# Side-chain substitutions in a minibinder for an IS110 transposase

The starting design is a 63-residue minibinder that lays two helices against an IS110 family transposase from Erysipelotrichales.

Target sequence: MMEGPIISIDVSNGNSHYILFEKNNKKVGGVHKINHDVEGFAHLKTDIKMLSDKVGEEVCVVYEATGVYTRPLQRFLEKNDIKKYIISPLESARKRKEGIHSKKTDKLDPIAISKVYYDRQ

Starting binder: MSEESEEKRKLKKEFQKAYHAQTKAFYKIFDELEKSGNKEAKKILEEIYDDYVDVYFEMYDLL

Co-folded model of the target and the binder:
């Protein structure tokens, strides 16, 4: 059951946008933007710790499989032993067909990504 | 000796800037290889890119 806190990340060319969620439908703060570099991932690491401390549970980082653009993020998560869930292209396509997402032509935004994660059984 | 700390910060910033510029070049080449269907070259470039990412993060802490 997908119930704990997450950070939903929209991974792009050299940067990412993300939103923190305490649980389904309970986001914390606004949209964050980081570059895929030491400083950007230091900020993400700080947000992961803050959210984990706030909820008292391990945070899962959730993002779409987008090929080479995800490599720096994937490295960061693996090197820091951070729990992750990678949304498959099939799951992404299914969510877009439901007509409940913020964009009609492109990748899912962080809110839509969170719904893919939390709607799983 | 604040000047030495500032010099290291500038060096790290230049290294980070170079990393971003090279990353964009990698992605541009990846896009071209994908268009041409050159899977052999793409696979080789992915291995080089993975190493480059590792080197950047490891070197940043050593500067």
């Amino acid at each position: 059951m997908m119930e704990g806190p997450i950070i939903s990340i929209d991974v792009s060319n050299g940067n990412s946008h993300y939103i923190l969620f305490e649980k389904n439908n309970k986001k914390v703060g606004g949209v964050h933007k980081i570059n895929h570099d030491v400083e950007g991932f230091a900020h993400l690491k700080t947000d992961i710790k803050m959210l984990s401390d706030k909820v008292g549970e391990e945070v899962c980082v959730v993002y779409e499989a987008t090929g080479v653009y995800t490599r720096p993020l994937q490295r960061f998560l693996e090197k820091n032993d951070i729990k992750k869930y990678i949304i498959s292209p099939l799951e992404s396509a299914r969510k877009r067909k439901e007509g409940i997402h913020s964009k009609k032509t492109d990748k899912l935004d962080p809110i839509a990504i969170s719904k893919v994660y939390y709607d799983r059984q | 000796m604040s000047e030495e700390s500032e010099e290291k910060r500038k060096l790290k910033k230049e290294f980070q800037k170079a990393y971003h510029a090279q990353t964009k070049a990698f992605y541009k080449i990846f896009d071209e290889l994908e268009k041409s269907g050159n899977k052999e070259a793409k696979k080789i470039l992915e291995e080089i890119y993975d190493d480059y990412v590792d080197v950047y993060f490891e070197m940043y802490d050593l500067l």

The binder's first helix runs from Gln16 and His20, beside the target's loop residue Asp37, to Tyr27 and Phe30, against target Val68. Its second helix sets Tyr49, Val53 and Phe57 along the target's helices, while Asp50 and Asp54 form salt bridges with target Arg71 and Arg75.

All structures and binding effects here are predictions, and experiments might disagree. Each candidate is built from the best design so far, the baseline, and compared with it.

## Y27I/E46Y/D50N/F57L

Binder Tyr27 rests against target Asn13, Val68 and Tyr69, Glu46 grazes Val68, and Asp50 pairs with Arg71. Binder Phe57 covers target Asp37, Val38, Phe41 and Arg75. Engineered into the baseline, these substitutions are predicted to loosen binding greatly. The binder cannot be placed reliably, and no single change can be blamed.

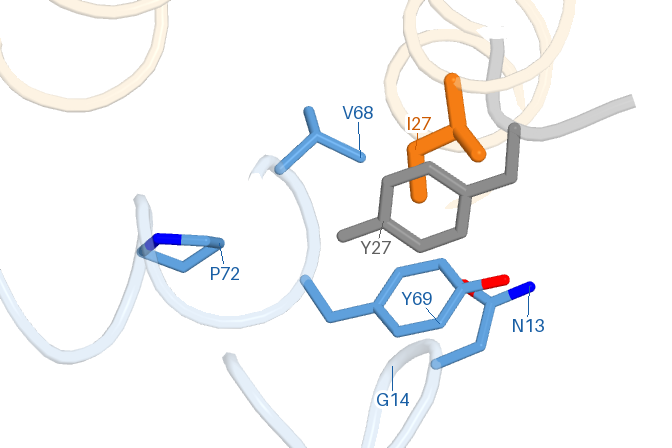
Y27I near target Asn13, Val68 and Tyr69, with the old side chain gray, the new one orange and target residues blue. Throughout, dashed lines are the polar contacts of just the one model drawn; only those that persist from model to model count as bonds in the text.

## Q16S/Y19M/F57L/Y60D

Along with Phe57, this candidate replaces binder Gln16, which meets target Asp37, Tyr19, which brushes His36 and Pro72, and Tyr60, which leans on Val38. The prediction classes it as strongly affinity-reducing. No dependable arrangement emerges, and the loss of three aromatic rings may contribute.

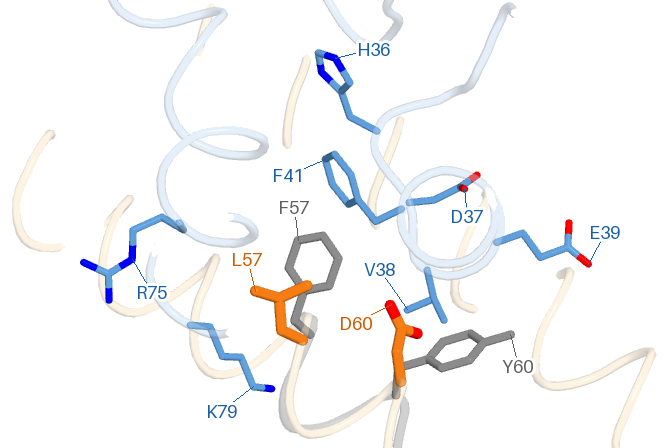
F57L/Y60D beside target Val38, Phe41 and Arg75.

## V53I

Binder Val53, in the second helix, sits against target Pro72. The V53I variant is predicted to show stronger binding than the baseline, and it is carried forward. Isoleucine keeps that contact and also reaches target Arg71 and Arg75, suggesting that its extra carbon fills spare room along the target helix.

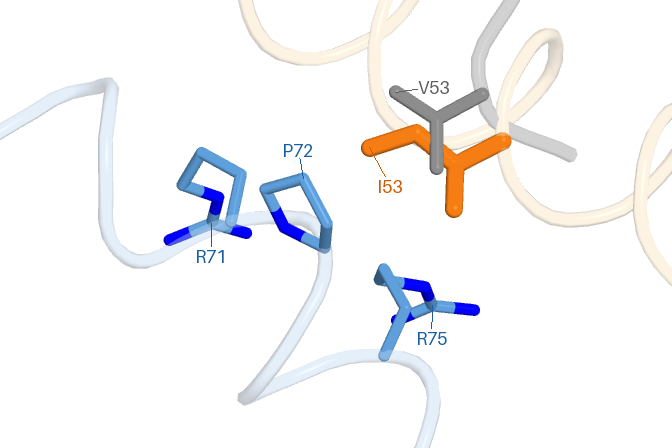
V53I with target Arg71, Pro72 and Arg75.

## Y19M

Binder Tyr19, in the first helix, makes only glancing contact with target His36 and Pro72. Set against the baseline, Y19M is a much weaker predicted binder. The complex can no longer be modelled with confidence, an effect that the tyrosine's sparse contacts do not explain.

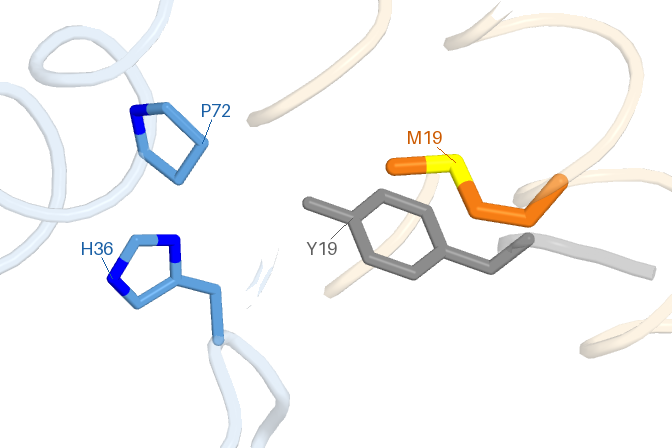
Y19M near target His36 and Pro72.

## Y49F

Binder Tyr49 lies across target Val68, Arg71 and Pro72. In the prediction, Y49F looks like a better binder, and it becomes the baseline. Phenylalanine touches the same residues, so contacts alone do not explain the gain. Perhaps this largely nonpolar spot suits a ring with no hydroxyl to pull out of water.

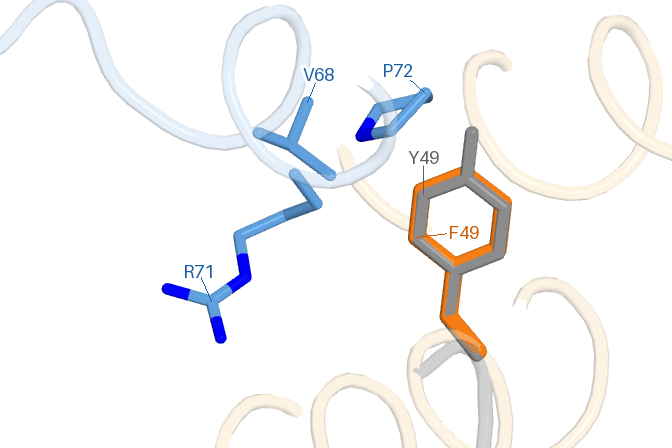
Y49F with target Val68, Arg71 and Pro72.

## F49M/Y56N

Binder Phe49 covers that same patch, while Tyr56 contacts target Asp37 and Val38 and hydrogen-bonds to the latter's backbone. Introduced together, F49M/Y56N loosens modelled binding. Met49 retains only target Val68, and Asn56 has no lasting partner. Lost coverage at either position could be responsible.

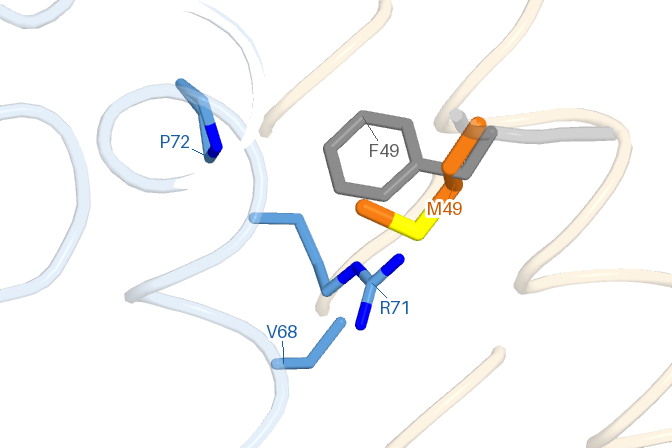
F49M beside target Val68, Arg71 and Pro72.

## E46L/F57L

Binder Glu46 has no persistent contact in this baseline, whereas Phe57 spans target Val38, Phe41, Arg75, Phe76 and Lys79. The computed verdict is affinity-neutral, so the baseline stays. Leu57 loses target Val38, but Leu46 meets Arg71, and binder Glu58 gains a salt bridge to Lys79. The gains and loss may cancel.

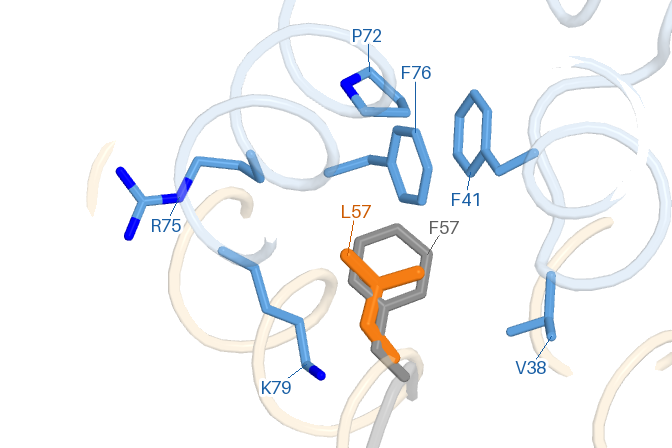
F57L among target Val38, Phe41, Arg75, Phe76 and Lys79.

## H20R

Binder His20 rests on target Asp37 and hydrogen-bonds to it. H20R is expected to show weaker binding than the baseline. Arg20 forms a salt bridge with that aspartate and binder Gln16 adds a hydrogen bond, so the contacts leave the decline unexplained. Pairing opposite charges does not guarantee a gain.

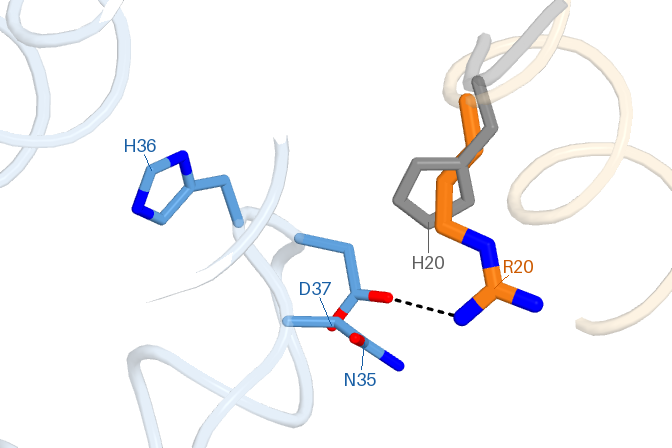
H20R near target Asn35, His36 and Asp37.

## K13R/F15L/Q16S/H20R

In the binder's first helix, Lys13 and Phe15 have no stable target partners, while Gln16 and His20 both meet target Asp37. Compared with the baseline, this candidate is a stronger predicted binder, and all four substitutions are kept.

Ser16 hydrogen-bonds to target Glu39, which Arg13 skims, and Leu15 stays out of contact. Arg20 pairs with target Asp37 and now also lies against Asn35. Since H20R alone is unfavorable, its companions appear to matter, perhaps because the smaller serine leaves arginine room to settle.

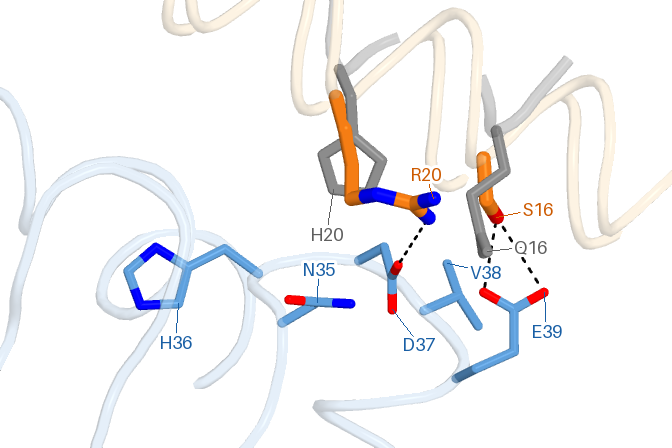
Q16S/H20R with target Asn35, Asp37 and Glu39.

## Y19I

Binder Tyr19 now leans on target Asp37. As modelled, Y19I looks like a far worse binder than the baseline. Isoleucine hardly reaches the aspartate, and its short, branched shape may be a poor way to span this gap.

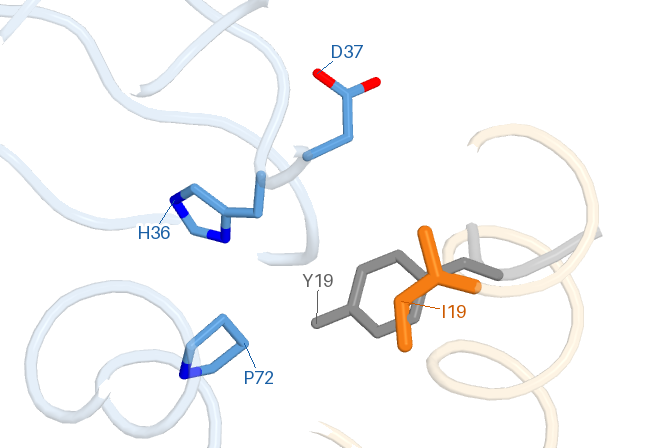
Y19I near target His36, Asp37 and Pro72.

## T23N/F57L

Binder Thr23 has no regular target contact, while Phe57 bridges two target helices. Built into the baseline, T23N/F57L loosens predicted binding. Asn23 only grazes target His36 and Pro72, and Leu57 loses Val38 and Phe41. Leucine may be too small to cover both helices fully, although its effect is not isolated.

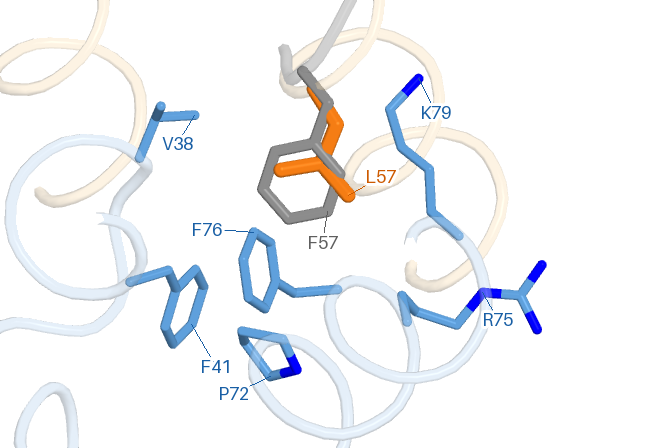
F57L with target Val38, Phe41, Arg75 and Phe76.

## K12R

Binder Lys12 lightly touches target Glu39. K12R is classed as affinity-neutral in the prediction and is not adopted. Arginine offers the same charge and the same marginal contact, which probably explains why little changes.

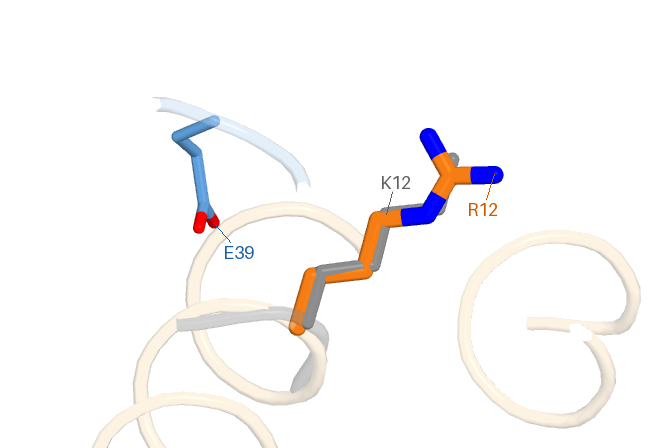
K12R beside target Glu39.

## Y27I/F49D

Binder Tyr27 contacts target Asn13, Val68 and Tyr69, and Phe49 lies on Arg71 and Pro72. Next to the baseline, Y27I/F49D is computed to be a far weaker binder.

Ile27 keeps the tyrosine's partners, and Asp49 makes a salt bridge with target Arg71. However, binder positions 49 and 53 both lose target Pro72. The new charge pair may be poor compensation for that nonpolar packing, though Y27I could share the blame.

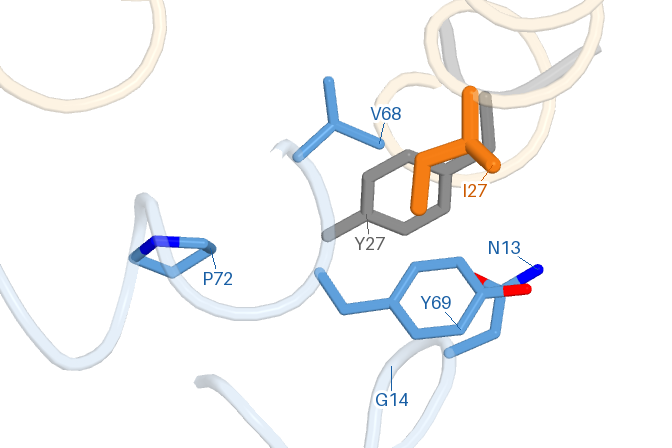
Y27I among target Asn13, Val68 and Tyr69.

## D50Q

Binder Asp50 forms a salt bridge with target Arg71 and rests against Arg75. D50Q is expected to show weaker binding than the baseline. Neutral glutamine only brushes the arginines, and binder Phe49, Ile53 and Phe57 each lose some packing. Although binder Glu46 now pairs with Arg71, the charge at position 50 seems to help seat the helix.

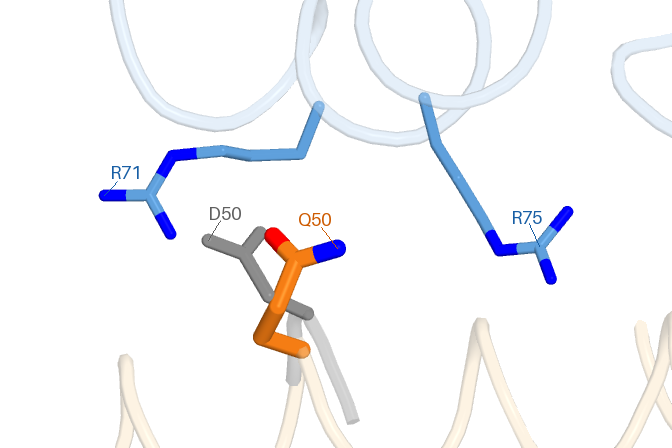
D50Q with target Arg71 and Arg75.

## Y19M/A25K

Binder Tyr19 sits against target Asp37, while Ala25 has no sustained contact. This pair looks like a better binder in the prediction and becomes the baseline.

Met19 reaches target Asp37 and Val38, while Lys25 finds no steady partner. Binder Leu15 gains target Val38, and Lys12 and Ser16 engage Glu39 more closely, as binder Tyr56 gives up its contacts. Y19M alone fares very poorly in the earlier baseline, so the remodelled first helix, Lys25 or both may be what makes room for it. Methionine is also longer and more flexible than isoleucine, which could help it reach.

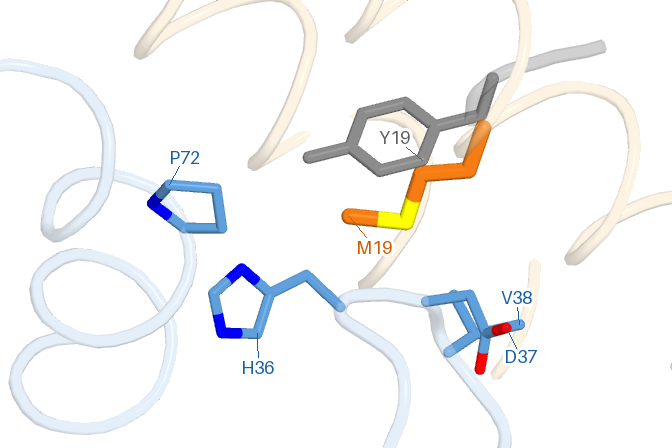
Y19M near target His36, Asp37 and Val38.

## D54N

Binder Asp54 forms a salt bridge with target Arg75. Placed in the baseline, D54N is predicted to loosen binding. Asparagine scarcely contacts the arginine, binder Ile53 loses target Arg71, and binder Phe57 loses Val38. Because the substitution nearly preserves shape, the missing charge is the likely cause.

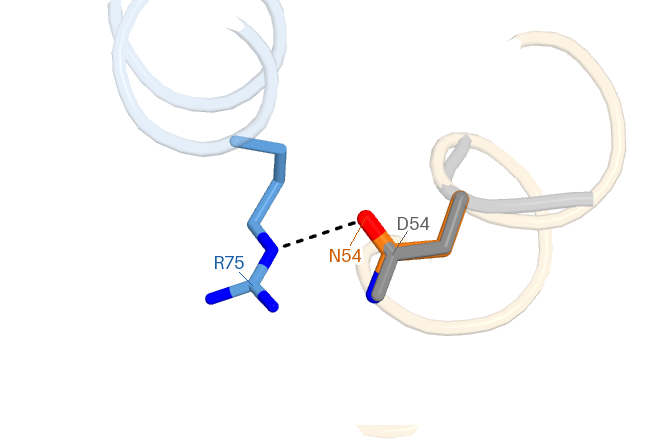
D54N beside target Arg75.

## The final design and what this target wants

The best design carries K13R/F15L/Q16S/Y19M/H20R/A25K/Y49F/V53I. It is predicted to bind far better than the start, with a confidently modelled interface.

Final binder: MSEESEEKRKLKRELSKAMRAQTKKFYKIFDELEKSGNKEAKKILEEIFDDYIDVYFEMYDLL

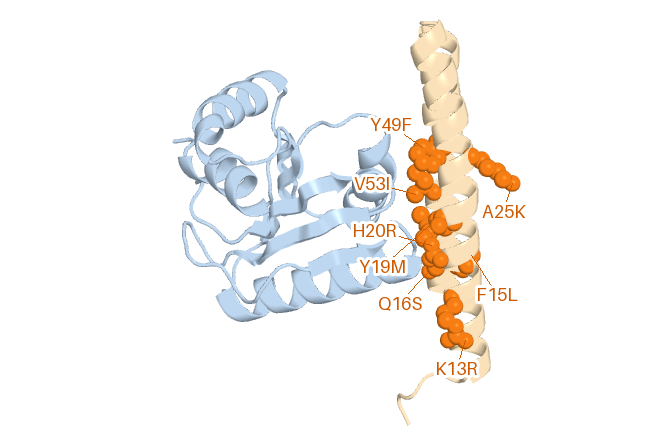
The final complex, with the target pale blue, the binder pale orange and side chains that differ from the start as orange spheres.

On the binder's second helix, the predictions favor substantial nonpolar side chains bordered by acids. Phe49 and Ile53 cover target Pro72, and Phe57 stretches from target Val38 and Phe41 to Phe76. Binder Asp50, Asp54 and Asp61 pair with target Arg71, Arg75 and Lys79, respectively.

On the first helix, they favor a combination fitted around target Asp37, Val38 and Glu39: nonpolar Leu15, small hydrogen-bonding Ser16, flexible Met19 and positive Arg20. Farther along, the binder's aromatic Tyr27 and Phe30 cover target Val68.

The predictions argue against neutralizing binder Asp50 or Asp54, or putting isoleucine at position 19. Removing the rings at 27, 49 or 57 also looks risky, although that evidence comes from combined substitutions. Met19 and Arg20 are favored only alongside other changes, so neither should be copied into a new design on its own.